Mutating a minibinder against the UPF0310 protein MTUNDRAET4_1527

The target, from Hyphomicrobiales, had this sequence: MTRYWIGVASRDHVKAAETGGFCQFCHGREARVRKLSAGDGVVYYSPRERMGEGALIRAFTAIGRVRPGTACHAEQSGCFHPWRRDIDYQPTKEAPITPLLGQLSFSRENQNWGWLMRQGFFEITQADFDTIAIAMEYRFPSQQSINSQTNGAIPTEIG

The starting binder, 88 residues long, had this one: MSIPERILEKLSAKGIIPADYSDLREELERAMRSPSALFEFLARVADRRSPESEGAFEFLRFLDYMAFFHPGASLEEFVRKVLKYLSQ

Folding the sequences together gives this model.
């Protein structure tokens, strides 16, 4: 069963991770990254442009699907080796969270939704992922079903 | 004030460690032998507090930022960036 997740990082971190095609969690605990399964939906929320400074962003800034494979330790020279998982990011519009707060199940009757964001990584419902994805103009893979174009029916425009 | 004490005082002020942090000085002093050891100490104490503290959770995100953008930081560089962050 496909699961859906929010990760939290500054916008500059998210943009670099998007360019690199992965997500990363600083605690180094494999357990968080190991919860991700291929095909899972991941969306990043960014409170600010940079860590501890810069403009308030308060927006969903990247969205994608977990690629096949497993979590890996970043294998590079240096002293900090975080855990990473490859993500197939889709180029999308950023979406401010404020207009969505009344629609999302984790926030619409919960004024403590900021606590979830402070955790930096948490599971959400498919309905919440879809709400965010629509706001970000994410193109859903299943909406390109070949069957919709080849059923032999003549489309009728209404409107 | 020594660098370890400055770090502990600022961590406590941000709610990243308990107000009574007397047990942490020796552990931090041992950890200040390398960037890796310091990173693991800071991540561990912040993770322990993060369910109860916005400051601890934000600090974990700072540590992820450090690991992402400064993976080869020297101990001196890492300490300087930690103290700068904690002084905001």
């Amino acid at each position: 069963m496909t699961r859906y997740w929010i990760g939290v990082a500054s916008r500059d971190h998210v943009k670099a991770a998007e360019t690199g095609g992965f997500c990363q969690f600083c605690h180094g605990r494999e357990a968080r990254v190991r919860k991700l399964s291929a095909g899972d939906g991941v969306v990043y929320y960014s409170p600010r442009e940079r860590m501890g400074e810069g403009a308030l962003i308060r927006a969903f800034t990247a969205i994608g699907r977990v690629r096949p494979g497993t979590a890996c330790h970043a294998e590079q020279s240096g002293c900090f080796h975080p855990w990473r998982r490859d993500i197939d990011y889709q180029p999308t519009k950023e979406a401010p969270i404020t207009p969505l707060l009344g629609q999302l199940s984790f926030s619409r009757e919960n004024q403590n939704w900021g606590w979830l964001m402070r955790q930096g990584f948490f599971e959400i419902t498919q309905a919440d992922f879809d709400t965010i994805a629509i706001a970000m103009e994410y193109r859903f893979p299943s909406q390109q079903s070949i069957n919709s174009q080849t059923n032999g029916a003549i489309p009728t425009e209404i409107g | 004030m020594s660098i370890p004490e400055r770090i502990l005082e600022k961590l406590s002020a941000k709610g990243i460690i308990p107000a009574d942090y007397s047990d942490l000085r020796e552990e931090l002093e041992r950890a200040m032998r390398s960037p890796s050891a310091l990173f693991e100490f800071l991540a561990r104490v912040a993770d322990r507090r993060s369910p109860e503290s916005e400051g601890a959770f934000e600090f974990l995100r700072f540590l992820d930022y450090m690991a992402f953008f400064h993976p080869g930081a020297s101990l001196e560089e890492f300490v300087r960036k930690v103290l700068k962050y904690l002084s905001q």

The binder met the target mainly through its third and fourth helices. The target offered nonpolar surfaces at Val8 and Met51, around Ala16 and Phe22, and at Phe80 in a loop, alongside polar residues such as Asp12, His13 and Arg118. All structures and binding outcomes here were computed, and none came from an assay. Each variant was made from, and compared with, the best design so far, called the template.

The first mutation, p.Ala67Val, enlarged a fourth-helix residue that rested against target Phe80 and Pro82. In simulations of the complex, the variant was predicted to bind less favorably than the template. It could not be placed reliably on the target, perhaps because the branched valine needed more room than the site allowed.

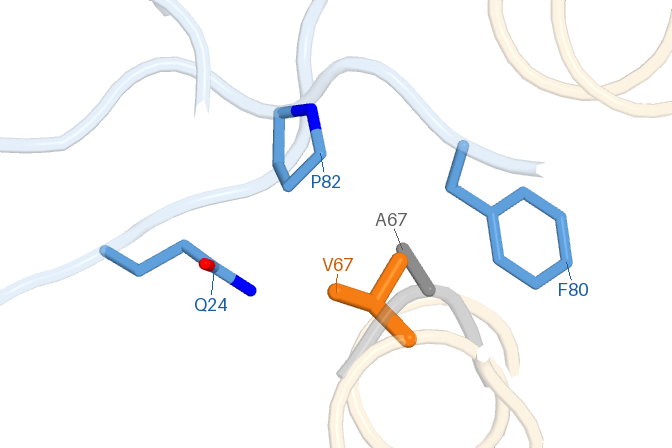
The p.Ala67Val site near target Gln24, Phe80 and Pro82, with the old side chain gray, the new one orange and target residues blue. Throughout, dashed lines are the polar contacts of just the one model drawn; only those that persist from model to model count as bonds in the text.

The mutation p.Ala73Arg replaced a loop alanine that also touched target Phe80. It likely disfavored complex formation. No dependable binding arrangement emerged, and a long, charged side chain may have been a poor neighbor for the aromatic ring.

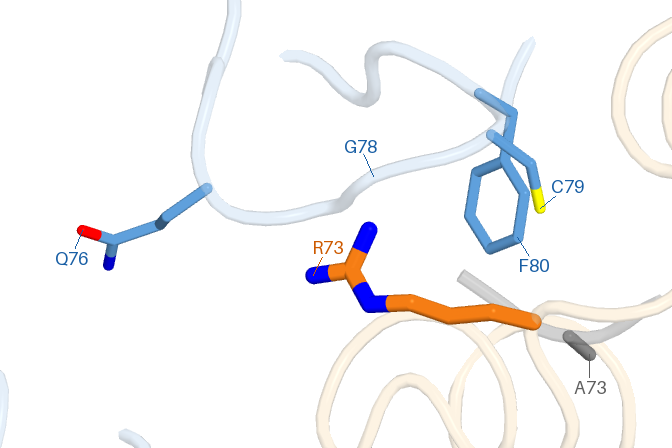
The p.Ala73Arg site near target Gln76, Gly78, Cys79 and Phe80.

In the fourth helix, p.Arg61Leu replaced an arginine lying against target Val8 and Met51. Taken on its own, it appeared to favor predicted binding strongly, and it entered the template. Leucine kept both contacts and added target Pro47, so the gain plausibly came from putting a hydrocarbon in place of a charge on a nonpolar patch. Binder Ser50 and Pro51 also gained hydrogen bonds to target Arg118, while binder Asp64 and Tyr65 lost theirs to Cys26 and Asp12.

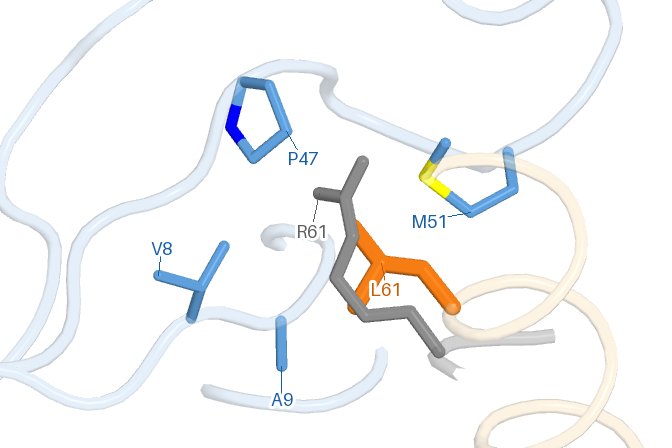
The p.Arg61Leu site near target Val8, Ala9, Pro47 and Met51.

One helical turn along, p.Asp64Tyr changed a residue that only grazed target His13 and Cys26. Applied to this binder, it yielded a much looser predicted complex. The variant found no trustworthy position on the target; the lost negative charge, the added bulk or both may have been responsible.

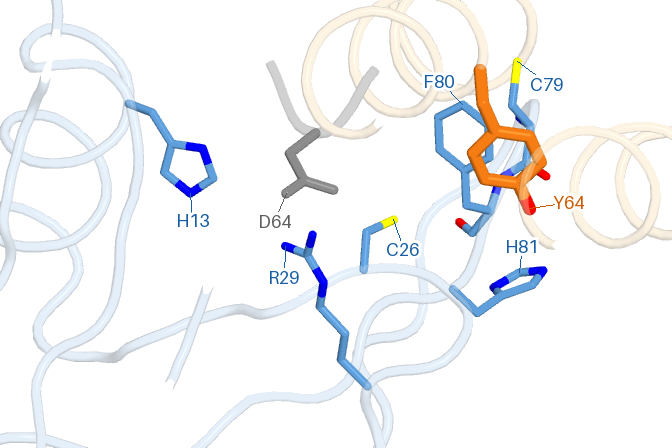
The p.Asp64Tyr variant laid onto the template's pose, near target His13, Cys26, Arg29 and Phe80.

The mutation p.Gly55Glu added a side chain at a fourth-helix position with no stable target contact. The variant was expected to show binding on par with the template, which was retained. The glutamate found no lasting partner either, which probably explained its small effect.

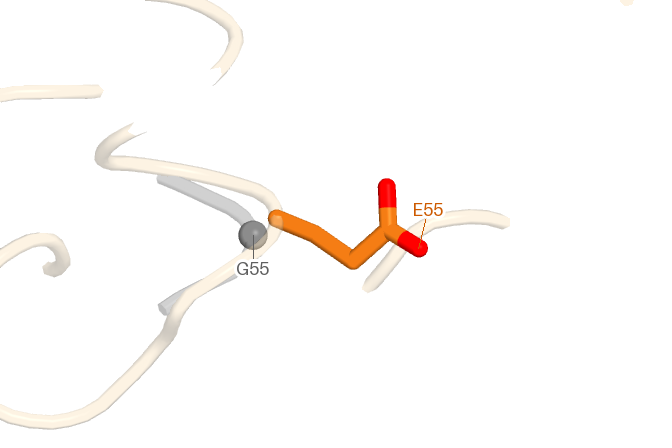
The p.Gly55Glu site, with no target residue close enough to be drawn.

In the loop after the fourth helix, p.Pro71Tyr replaced a proline whose backbone hydrogen-bonded to that of target Cys79. After this mutation, the binder showed a large loss in predicted affinity. Tyrosine lay against target Gln76 and Phe80, but the backbone bond was gone. Proline's rigid ring may have held the loop in a shape that matched the target.

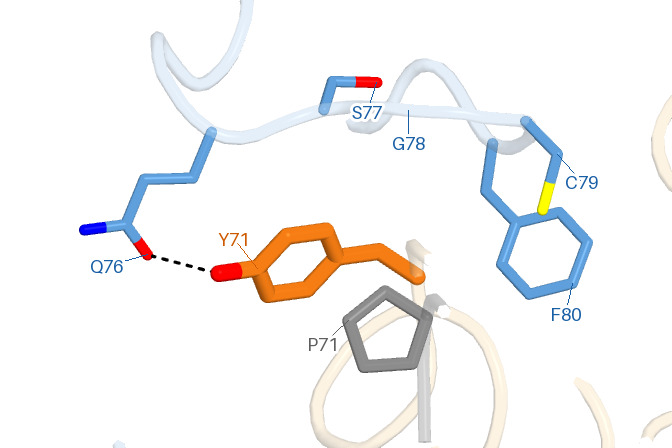
The p.Pro71Tyr site beside the target loop from Gln76 to Phe80.

The next variant combined p.Ser36Lys and p.Leu61Ile. Ser36, in the third helix, brushed target Gly78 and Cys79, while Leu61 sat against Val8, Pro47 and Met51. In simulations, the variant's computed binding was far less favorable than the template's. Its placement was uncertain. Lysine might have crowded the target loop, or isoleucine's branching near the backbone might have spoiled the fit, but the two effects could not be separated.

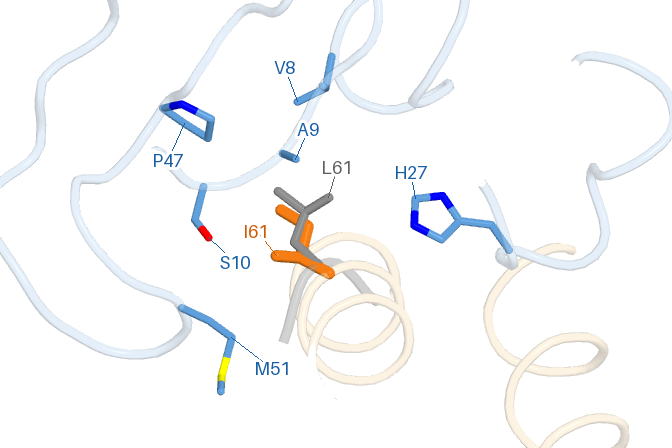
The p.Leu61Ile site near target Val8, Pro47 and Met51.

The mutation p.Asp64Asn exchanged the aspartate skimming target His13 and Cys26 for a neutral residue of similar size. It likely disfavored complex formation, and by a wide margin. Asparagine formed hydrogen bonds to target Gln24 and Cys26, yet binder Leu61 lost Pro47, Glu58 lost Met51 and Tyr65 traded Asp12 for Met51. Both replacements at position 64 had removed a negative charge, suggesting that the charge mattered more than extra hydrogen bonds.

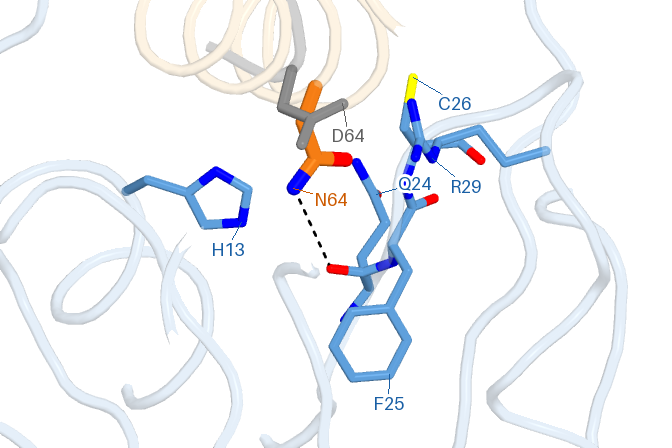
The p.Asp64Asn site near target His13, Gln24, Phe25, Cys26 and Arg29.

Early in the fourth helix, p.Glu54Met replaced a glutamate lying along target Arg118. Taken on its own, it appeared to disfavor predicted binding strongly. Methionine scarcely reached the arginine, and binder Phe39 lost contact with target His27. Although the model had shown no salt bridge, the glutamate may have complemented the arginine's positive charge.

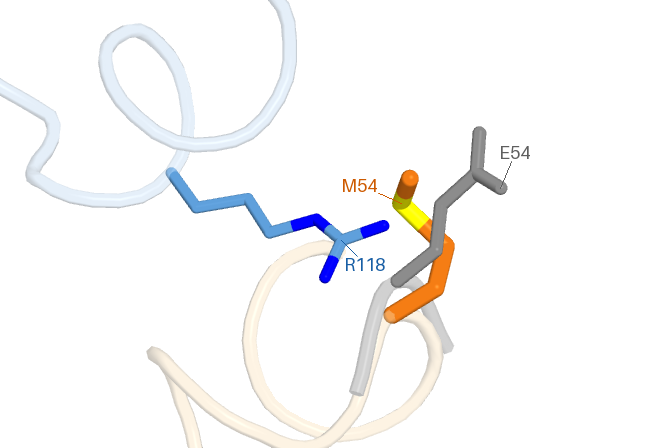
The p.Glu54Met site beside target Arg118.

Two fourth-helix aromatics changed together in p.Phe62Glu and p.Tyr65His. Phe62 had lightly touched target Met51, and Tyr65 had rested against Asp12. The pair yielded a looser predicted binder of the target. Glu62 formed a salt bridge with target Arg50, and His65 hydrogen-bonded to Asp12 and Arg50, but binder Glu58 lost a salt bridge to target Arg48 and binder Ala43 left His27. The new polar bonds perhaps failed to repay these losses, and neither mutation could be singled out.

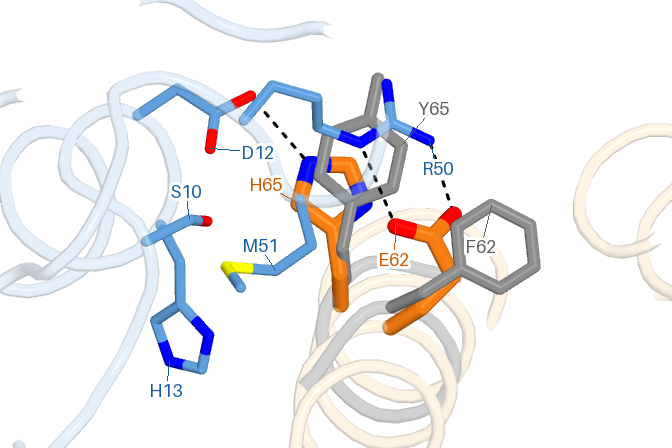
The p.Phe62Glu and p.Tyr65His sites near target Asp12, Arg50 and Met51.

In the third helix, p.Arg48Lys accompanied p.Pro51His. Binder Arg48 had no lasting target contact, whereas Pro51 touched target Trp115 and hydrogen-bonded through its backbone to Arg118. The variant was predicted to bind about as well as the template and was not carried forward. Lysine stayed unengaged, and histidine kept the backbone bond while exchanging Trp115 for Gln119. A bond made by the backbone could presumably survive a change of side chain here.

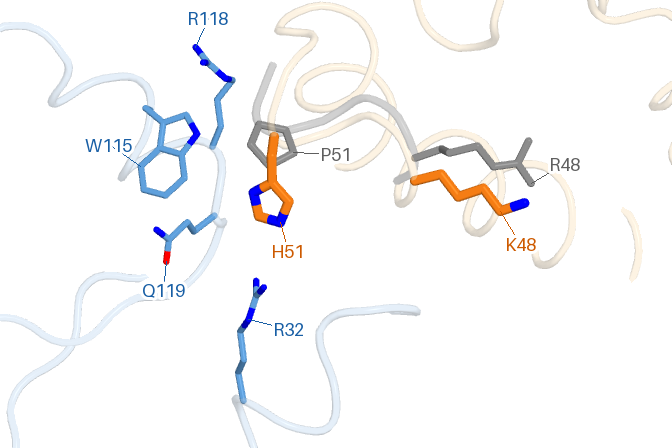
The p.Arg48Lys and p.Pro51His sites with target Arg32, Trp115, Arg118 and Gln119.

The mutation p.Glu54Leu again replaced the glutamate beside target Arg118. Afterward, the binder showed a steep loss in computed affinity relative to the template. Leucine made only slight contact with the arginine, and a hydrogen bond regained between binder Asp64 and target Cys26 did not compensate. With methionine and leucine faring alike, the position seemed to call for an acidic, or at least polar, residue.

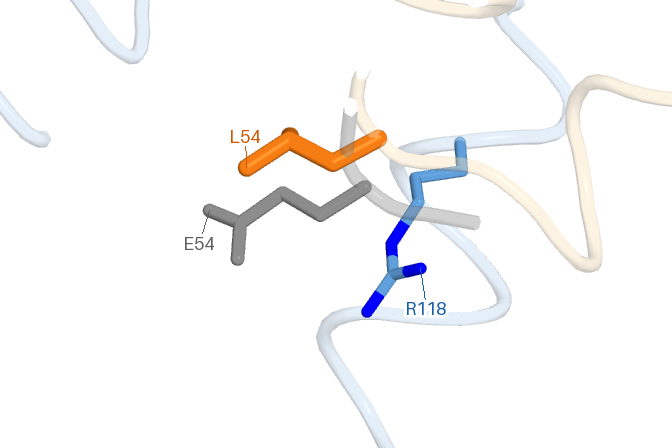
The p.Glu54Leu site beside target Arg118.

Next, p.Pro35Ala was paired with p.Tyr65Asp. Pro35, in the third helix, just reached target Cys79, and Tyr65 lay against Asp12. In simulations, the variant was predicted to bind more favorably than the template, which it replaced. Alanine settled against Cys79 and aspartate hydrogen-bonded to target Ser10, although binder Glu58 lost its salt bridge to target Arg48. Smaller side chains may have let the helices seat better, but the credit could not be divided between the mutations.

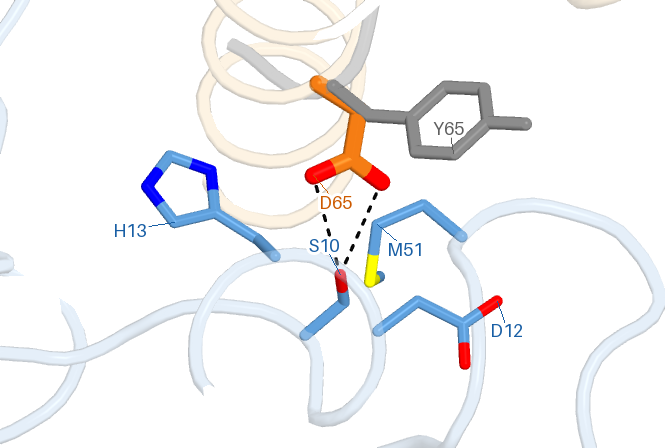
The p.Tyr65Asp site near target Ser10, Asp12, His13 and Met51.

Another variant joined p.Ser53Gln with p.Tyr85Thr. Ser53, in a loop, made marginal contact with target Arg118, and Tyr85, in the fifth helix, covered Met51 and Gly52. The pair likely disfavored complex formation severely. No reliable complex was obtained. Threonine may have been too short to cover the same surface, though the glutamine could also have contributed.

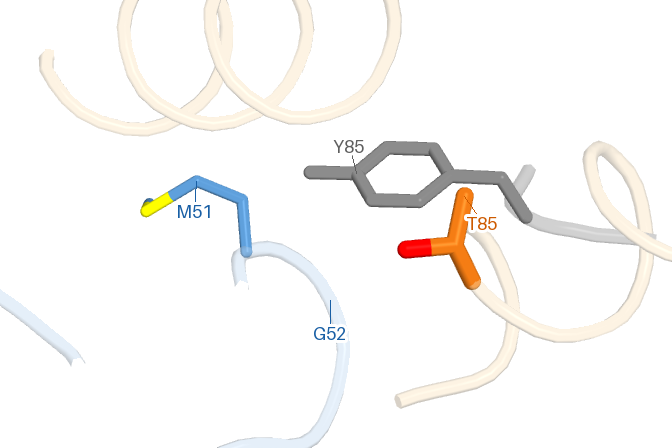
The p.Tyr85Thr site near target Met51 and Gly52.

The mutation p.Phe68Met changed a fourth-helix residue nestled among target His13, Ala16, Ala17, Phe22 and Gln24. Taken on its own, it appeared to favor predicted binding, and it was kept. Methionine touched the same residues, so the contacts did not explain the gain. Its flexible chain may have fitted the pocket more easily than a rigid ring.

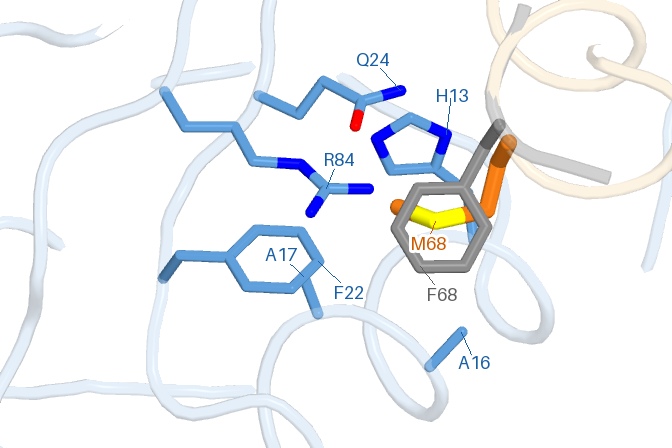
The p.Phe68Met site among target His13, Ala16, Ala17, Phe22 and Gln24.

The best design thus carried p.Pro35Ala, p.Arg61Leu, p.Tyr65Asp and p.Phe68Met. It was predicted to bind far better than the starting binder, with a confidently modelled interface, and had this sequence: MSIPERILEKLSAKGIIPADYSDLREELERAMRSASALFEFLARVADRRSPESEGAFEFLLFLDDMAMFHPGASLEEFVRKVLKYLSQ

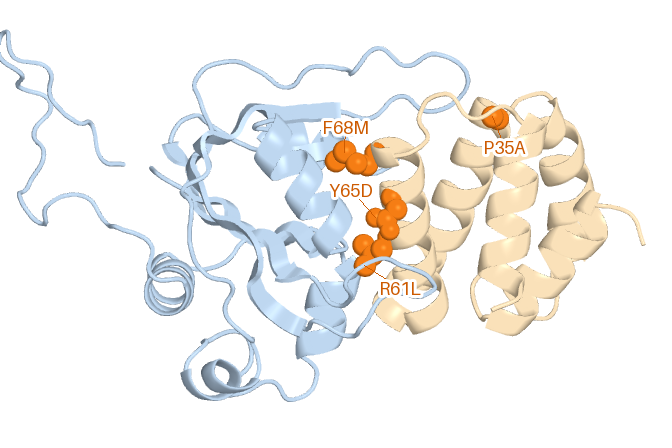
The final complex, with the target pale blue, the binder pale orange and the side chains that differ from the start as orange spheres.

For this target, the predictions favored well-fitted nonpolar side chains at two binder positions: leucine at 61, against target Val8, Pro47 and Met51, and methionine at 68, in the pocket by Ala16 and Phe22. They favored keeping Glu54 and Asp64 acidic, Ala67 and Ala73 small near target Phe80, and proline at 71. Ala35 and Asp65 were favored as a pair, while the case for keeping Ser36 and Tyr85 rested on double mutants. Binder Phe39, Phe57, Met66, Phe69 and Phe78 also supported the modelled interface but were never varied, whereas positions 48, 51 and 55 tolerated the changes tried.

The predictions argued against a positive charge on the Val8 patch, bulkier residues beside the Phe80 loop and neutral replacements at 54 or 64. They also gave no reason to pursue new hydrogen bonds or salt bridges at the expense of existing contacts.